The starting design was an 88-residue helical minibinder set against a bacterial DUF1579 domain-containing protein.

Target sequence: MLALSGLPTAASAAPPTPCSSPEHRQFDFWLGDWQVHKPDGGFAGFNRIASEYGGCVIHERYGTGRGYSGESLNVYDAARKVWHQSWVDDTGFLLTLEGRWNGKSMVLEGSAPGADGVMAKQRITWTPNVDGSVRQLWETADAKGVWSVAFDGKYTKK

Starting binder: MRRGSSPLARALREILEEYARDLGVDPRSVDVDRYVDLLVDTVGTFEDTVIVQVLLQIAAHSGLPEEEKRRLHKKYVRRLKEAIERYR

A model of the two together, with the target as the first chain:
């Protein structure tokens, strides 16, 4: 039974670590313990963002320090090749967002009820800066499709 | 607790209680004080999102037709925004 002795050993290579592709690391710039400020310098809150489940999940924990809190789970869905965020908070708000890294920013979009009581488009853009800060820009679209700023936050390390 | 201690908190409470009554919801059956606290806490950041969600949470208890709920929603988004702007 020596006919099989010449087989290559490629089958002995260790399997890749789960969630280790370059795409899975595209949101890692957001990891950290952050203070969040508005453009006028006013304090918005704290955000603790951790890598969990061996790098498969980025878990956001946000709080104003005054009573408002919310959390999100963020995953790269390799089957659909899209990033997904599910956000929940103290008001019972559910926001689901999906999108992609565009080479400069993570851009996720979804829908949520707006000021007129009907579903309005939501877009959040995270941009890493060279100084290690991150900008988070949250925009909503009106019924005419015109985007406006709902929140603009600058993340700096605590 | 700090319920009703500030002019803003009192204005928001009154508006939310009026909203509940317009919906046919007993204001005492809704945790208005908790909603006021969440609104005050988010002033100057993302209060517009919190306003919408608070109004939807209260409206979930109402049996009114959806069109009437939408009319009240628009009215009370405006009233809450006006109160926040006045006492900011």
């Amino acid at each position: 039974m020596l006919a099989l002795s010449g087989l290559p050993t490629a089958a002995s290579a260790a399997p890749p670590t789960p969630c280790s592709s370059p795409e899975h690391r595209q949101f890692d710039f957001w990891l950290g313990d952050w203070q969040v400020h508005k453009p006028d310098g006013g304090f918005a809150g704290f955000n603790r963002i951790a890598s969990e489940y061996g790098g498969c999940v980025i878990h956001e924990r946000y709080g104003t320090g005054r009573g408002y809190s919310g959390e999100s789970l963020n995953v790269y869905d390799a089957a659909r090749k899209v990033w997904h965020q599910s956000w929940v908070d103290d008001t019972g708000f559910l926001l689901t967002l999906e999108g992609r890294w565009n080479g400069k920013s993570m851009v996720l979009e979804g829908s949520a009820p707006g000021a007129d009581g009907v579903m309005a488009k939501q877009r959040i853009t995270w941009t890493p800066n060279v100084d290690g800060s991150v900008r988070q820009l949250w925009e909503t679209a009106d019924a005419k499709g015109v985007w406006s700023v709902a929140f603009d936050g600058k993340y700096t390390k605590k | 607790m700090r319920r009703g201690s500030s002019p803003l908190a009192r204005a928001l409470r009154e508006i939310l209680e009026e909203y509940a009554r317009d919906l046919g919801v007993d204001p005492r059956s809704v945790d208005v004080d908790r909603y006021v606290d969440l609104l005050v806490d988010t002033v100057g950041t993302f209060e517009d999102t919190v306003i919408v969600q608070v109004l939807l949470q209260i409206a979930a208890h109402s049996g009114l037709p959806e069109e009437e709920k939408r009319r009240l929603h628009k009215k009370y988004v405006r009233r809450l925004k006006e109160a926040i702007e006045r006492y900011r």

All structures and outcomes here were predicted by computation, and none was measured.

The binder's second helix lay along target Arg66, Tyr68 and Asp90, and the following loop placed Phe46 among target Tyr62, Tyr68 and Phe151. Helix 3 covered target Thr91, Phe93, Pro113 and Trp138, while helix 4 met target Gly114 to Asp116. Below, mutated residues belong to the binder and their contact partners to the target.

## Trial 1

Thr45 to Val changed a loop residue touching Lys38, Ala44 and Phe151; Thr49 to Pro changed a helix 3 residue touching Phe93 and Trp138. Modelling the pair suggested better binding, and it became the current lead. Val45 kept Ala44 and Phe151, and Pro49 kept Trp138. Removing hydroxyls may have suited these nonpolar partners, though neither mutation was isolated.

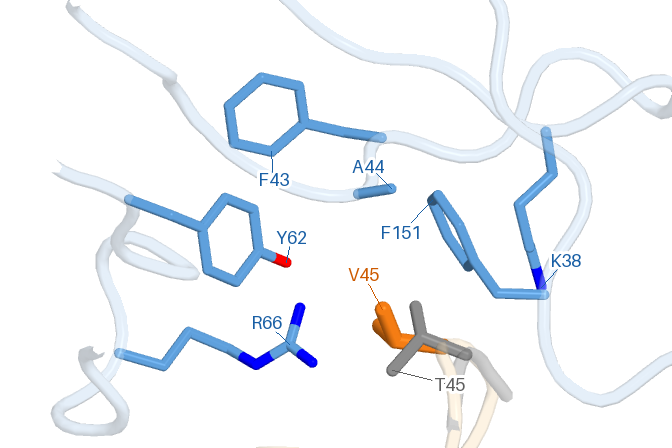
Thr45 to Val, with the old side chain gray, the new one orange, and target residues including Lys38, Ala44 and Phe151 blue. These views use one predicted model apiece and draw its polar contacts as dashes; only those that persist from model to model count as bonds in the text.

## Trial 2

Gln53 to Lys and Arg70 to Met replaced residues resting on Phe93 and Gly117, respectively. Carrying both, the binder was greatly impaired in predicted binding. Its pose shifted, Lys53 moved to Thr91, and Met70 had no lasting contact. A charge may have been unwelcome beside Phe93.

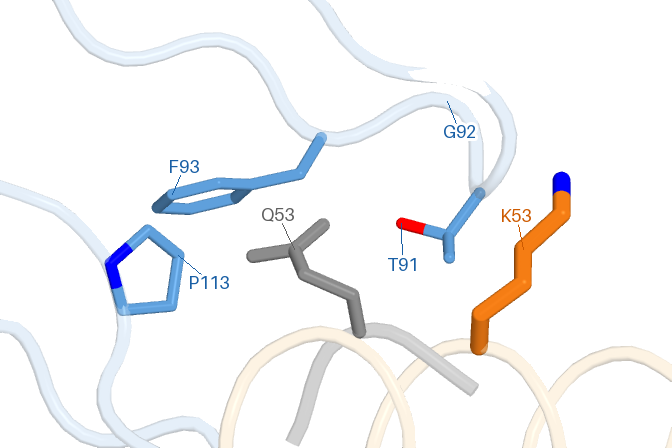
Gln53 to Lys beside target Thr91 and Phe93.

## Trial 3

Val43 to Ala shortened a loop residue grazing Arg66, and Gln57 to Met replaced a hydrogen-bond partner of the Thr91 backbone. Versus the current lead, this variant was predicted to be much weaker. Ala43 still grazed Arg66, but Met57 only brushed Thr91. Methionine cannot reproduce the amide's hydrogen bond, a plausible cost.

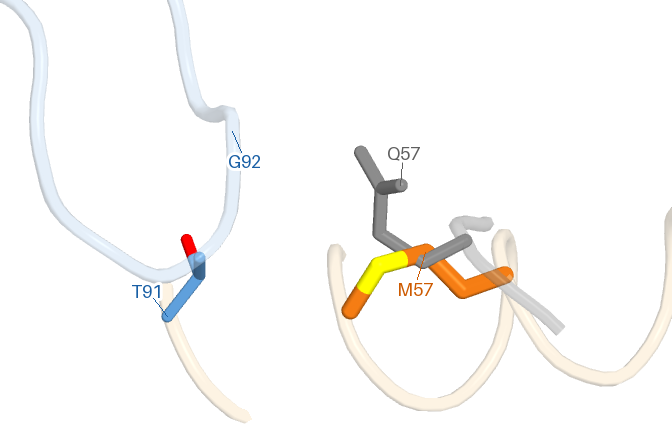
Gln57 to Met beside target Thr91 and Gly92.

## Trial 4

Asp41 to Phe, Val43 to Leu and Leu56 to Lys came together. Asp41 had held Arg66, Val43 had grazed it, and Leu56 had covered Pro113. In the model, the combination appeared to impair binding severely. No reliable placement emerged, so contacts could not explain the loss. Removing an acid near arginine and charging a nonpolar contact were both suspects.

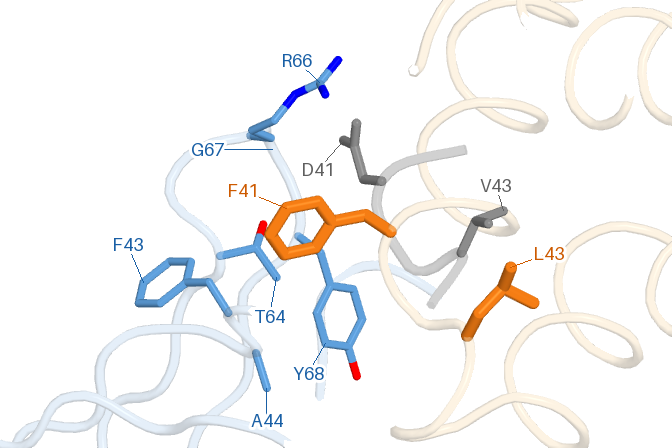
Asp41 to Phe and Val43 to Leu near target Thr64, Arg66 and Tyr68.

## Trial 5

Arg3 to Ala altered a marginal neighbor of Arg66, while Phe46 to Tyr added a hydroxyl to the ring touching Tyr62, Tyr68 and Phe151. Following these mutations, predicted binding was sharply reduced. Ala3 had no stable partner, and Tyr46 kept Tyr68 but exchanged Tyr62 and Phe151 for Trp138. The aromatic pocket probably accommodated the hydroxyl poorly.

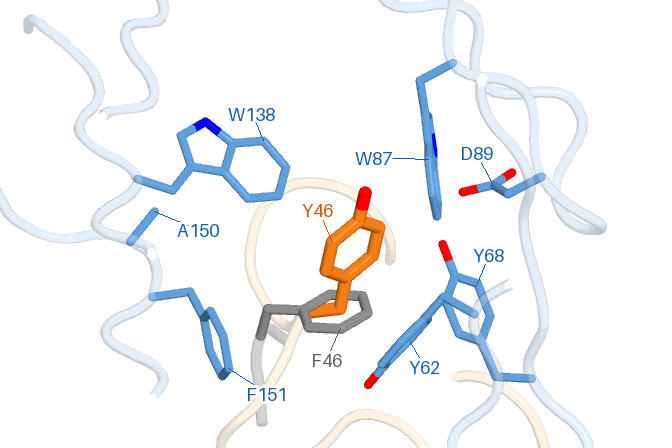
Phe46 to Tyr among target Tyr62, Tyr68, Trp138 and Phe151.

## Trial 6

Val45 to Thr and Val52 to Thr replaced valines lying against Ala44 and Phe151, and against Pro113 and Gly114, respectively. The computed verdict was detrimental. Thr45 regained Lys38 and Thr52 hydrogen-bonded to the Gly114 backbone, while binder His73 lost its own bond there. The new contacts may not have repaid the cost of taking hydroxyls out of water.

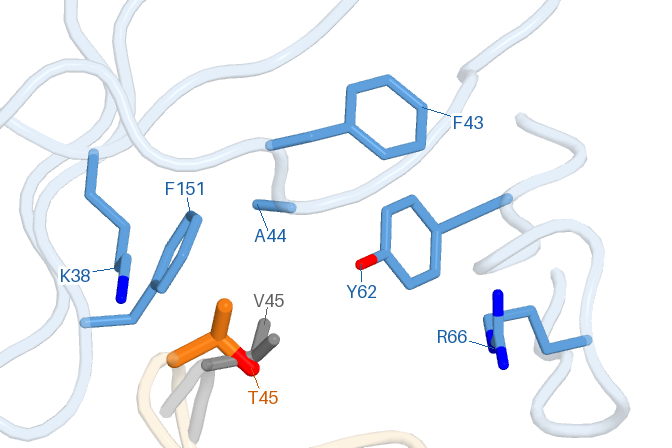
Val45 to Thr near target Lys38, Ala44 and Phe151.

## Trial 7

Thr42 to Met, Val54 to Ile and Val77 to Phe enlarged three helical residues. Thr42 had touched Tyr68, Val77 had touched Ala115, and Val54 had no regular partner. Modelling suggested better binding, and all three entered the current lead. Met42 and Phe77 kept the same partners, perhaps covering them more fully, while Ile54 stayed clear of the target. Binder Asp41 gained a salt bridge to Arg66 and a hydrogen bond to the Tyr68 backbone.

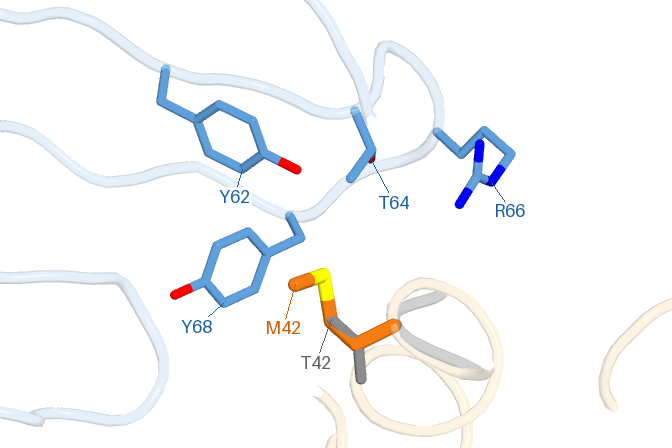
Thr42 to Met near target Tyr62 and Tyr68.

## Trial 8

Val45 to Tyr, Gln53 to Thr and His73 to Arg spanned the interface. Val45 had touched Ala44 and Phe151, Gln53 had touched Phe93, and His73 had hydrogen-bonded to the backbone of Ala115 and Gly117. Carrying these mutations, the binder was heavily impaired in modelled binding. Its position was too uncertain for contacts to give a reason, although tyrosine may have crowded the valine's site.

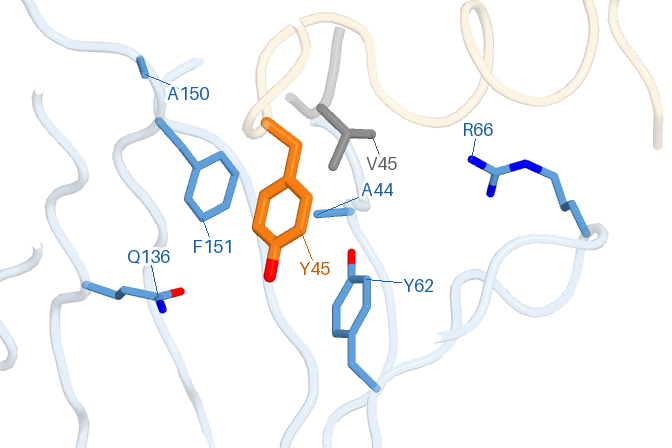
Val45 to Tyr near target Ala44, Tyr62 and Phe151.

## Trial 9

Arg3 to Gln, Val45 to Ala and Arg70 to Lys were combined. Arg3 had hydrogen-bonded to the Arg66 backbone, Val45 had bridged Ala44 and Phe151, and Arg70 had skimmed Asp116 and Val118. Versus the current lead, the variant was expected to bind far more weakly. Lys70 settled on Val118, but Gln3 disengaged and Ala45 lost Phe151. Alanine was probably too short to span that patch.

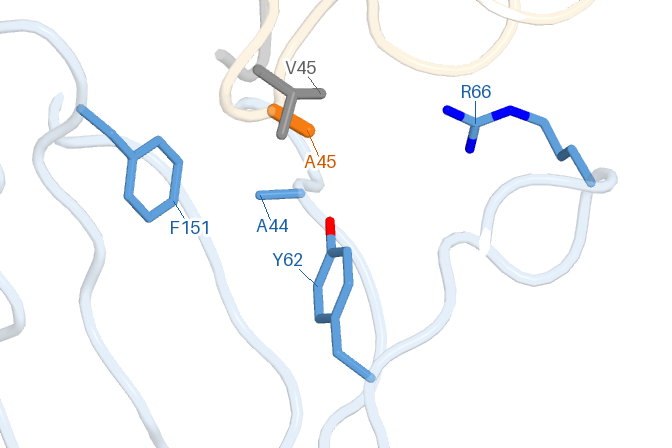
Val45 to Ala near target Ala44 and Phe151.

## Trial 10

His73 to Phe and Lys81 to Arg both altered helix 4. His73 had bonded to the backbone of Ala115 and Gly117, whereas Lys81 had no lasting contact. The modelled pair appeared to impair binding. Arg81 remained unengaged, and Phe73 lay against Ala115 to Gly117 without hydrogen bonds. This stretch of backbone likely preferred histidine's polar ring.

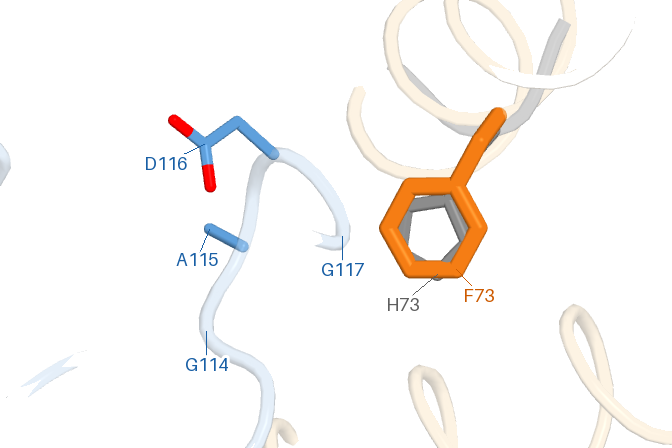
His73 to Phe beside target Ala115, Asp116 and Gly117.

## Trial 11

Val43 to Ser changed a loop residue by then clear of the target, and Gln53 to Gly removed a side chain resting on Phe93. Following these mutations, predicted binding was enhanced, and both joined the current lead. Gly53 only skimmed Thr91 and Phe93, but binder Pro49 reached Phe93, Val50 reached Tyr68, and Arg34 formed a salt bridge with Asp90. Losing bulk may have let helix 3 settle closer.

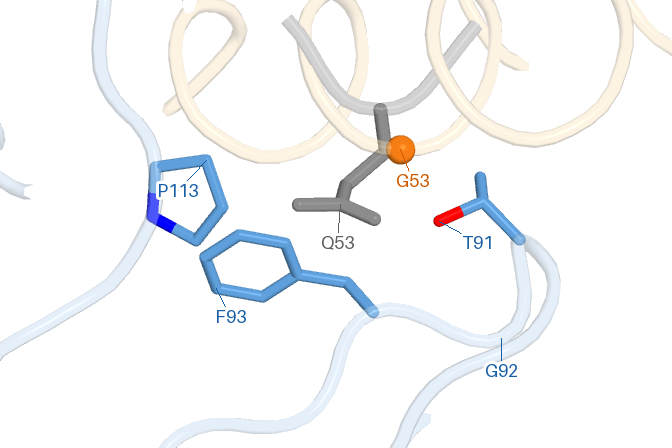
Gln53 to Gly beside target Thr91 and Phe93.

## Trial 12

Leu38 to Pro changed a helix 2 residue touching Tyr68 and Asp90, and Leu56 to Ile reshaped the side chain on Pro113. The predicted effect was detrimental. Ile56 retained Pro113, but Pro38 hardly reached its partners. Proline is shorter and lacks a backbone NH, so it may have disturbed both packing and helix.

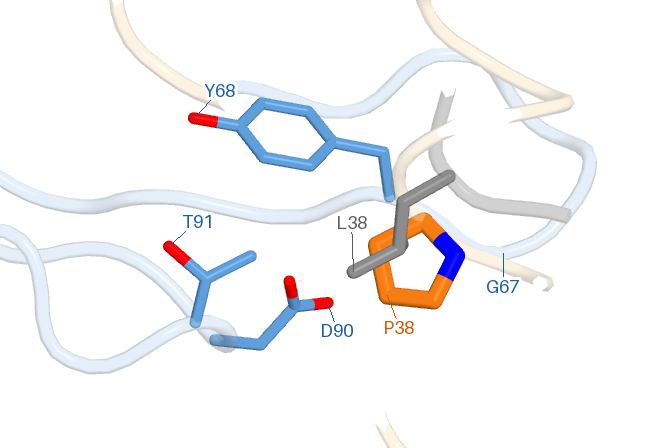
Leu38 to Pro near target Tyr68 and Asp90.

## Trial 13

Val50 to Leu, Leu56 to Ala and Gln57 to Ser altered helix 3 where it met Tyr68, Pro113 and the Thr91 backbone, respectively. The calculation suggested much poorer binding. Leu50 added Thr91 and Ser57 preserved the hydrogen bond, but Ala56 lost Pro113. Uncovering that nonpolar ring was a likely contributor.

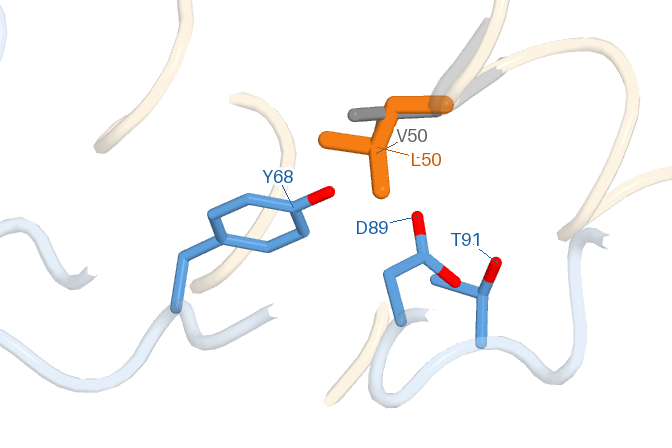
Val50 to Leu near target Tyr68 and Thr91.

## Trial 14

Gly53 to Ser added a side chain where the binder skimmed Thr91 and Phe93, and Phe77 to Leu replaced the ring on Ala115. Carrying both, the binder was predicted to be greatly impaired relative to the current lead. Ser53 hydrogen-bonded to Thr91 and Leu77 kept Ala115, yet binder Leu38, Val45 and Val52 lost Asp90, Ala44 and Phe93, respectively. Even serine may have disturbed the fit that glycine allowed.

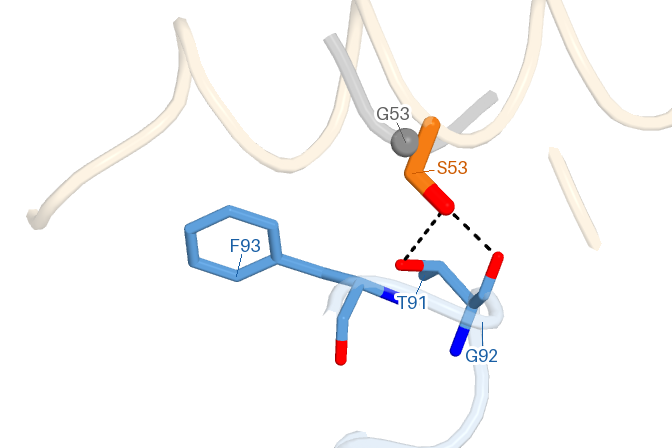
Gly53 to Ser beside target Thr91, Gly92 and Phe93.

## Trial 15

Leu38 to Arg, Asp41 to Glu and Met42 to Tyr resurfaced helix 2. Leu38 had touched Tyr68 and Asp90, Met42 had touched Tyr68, and Asp41 had bonded to Thr64, Arg66, Gly67 and Tyr68. Versus the current lead, this was predicted to be by far the weaker binder. Arg38 paired with Asp90 but approached the positive Arg66, and Tyr42 left Tyr68 for Tyr62, Thr64 and Ser69. Glu41 kept the salt bridge but lost the backbone bonds, suggesting that length mattered alongside charge.

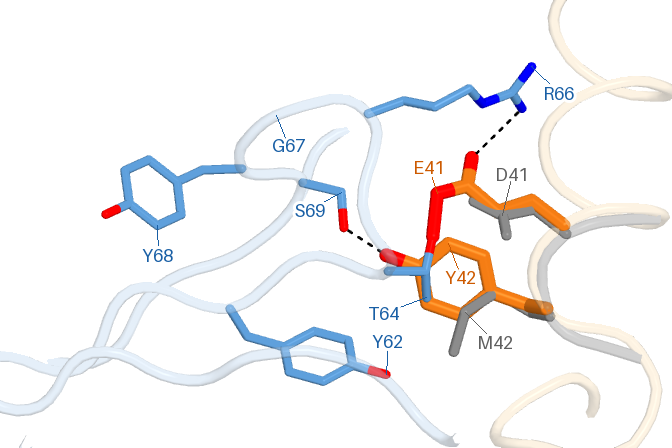
Asp41 to Glu and Met42 to Tyr near target Thr64, Arg66, Tyr68 and Ser69.

## Trial 16

Phe46 to Lys replaced the ring among Tyr62, Tyr68, Trp87, Trp138 and Phe151, and Val50 to Phe enlarged a neighbor of Tyr68. As modelled, the pair appeared to impair binding severely. Phe50 kept Tyr68, but Lys46 held only Trp138 and Phe151. A flexible, charged chain probably filled the pocket poorly.

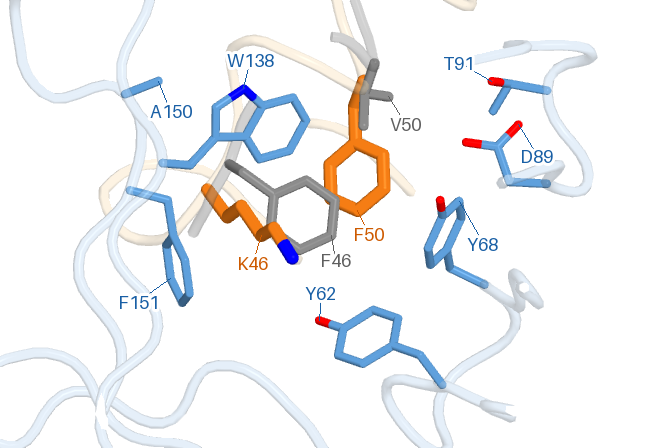
Phe46 to Lys and Val50 to Phe among target Tyr62, Tyr68, Trp138 and Phe151.

## What the predictions favored

The best design came from trial 11 and was predicted to bind far better than the start, with a confidently modelled interface. It carried Thr42 to Met, Val43 to Ser, Thr45 to Val, Thr49 to Pro, Gln53 to Gly, Val54 to Ile and Val77 to Phe.

Final binder: MRRGSSPLARALREILEEYARDLGVDPRSVDVDRYVDLLVDMSGVFEDPVIVGILLQIAAHSGLPEEEKRRLHKKYFRRLKEAIERYR

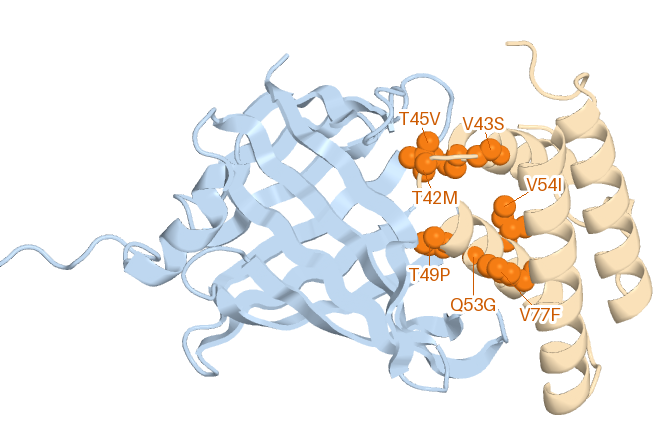
The final complex, with the target pale blue, the binder pale orange, and side chains that differ from the start as orange spheres.

Because mutations always came in groups, each positional preference remained an inference. The predictions favored a nonpolar center on the binder: Phe46 in the aromatic pocket, a compact Val45 across Ala44 and Phe151, Pro49 on Phe93 and Trp138, Leu38, Met42 and Val50 around Tyr68, and Val52 and Leu56 on Pro113. They also favored glycine at 53 and a phenyl ring at 77, over Ala115.

Around that center, they favored polar side chains able to reach target backbone: a short acid at 41 for the Arg66 loop, Gln57 for Thr91, and His73 for the stretch beginning at Gly114. They disfavored designs with hydroxyls or charges at the central nonpolar contacts, alanine at 45 or 56, or proline at 38, as well as those that gained a hydrogen bond at the expense of the surrounding fit.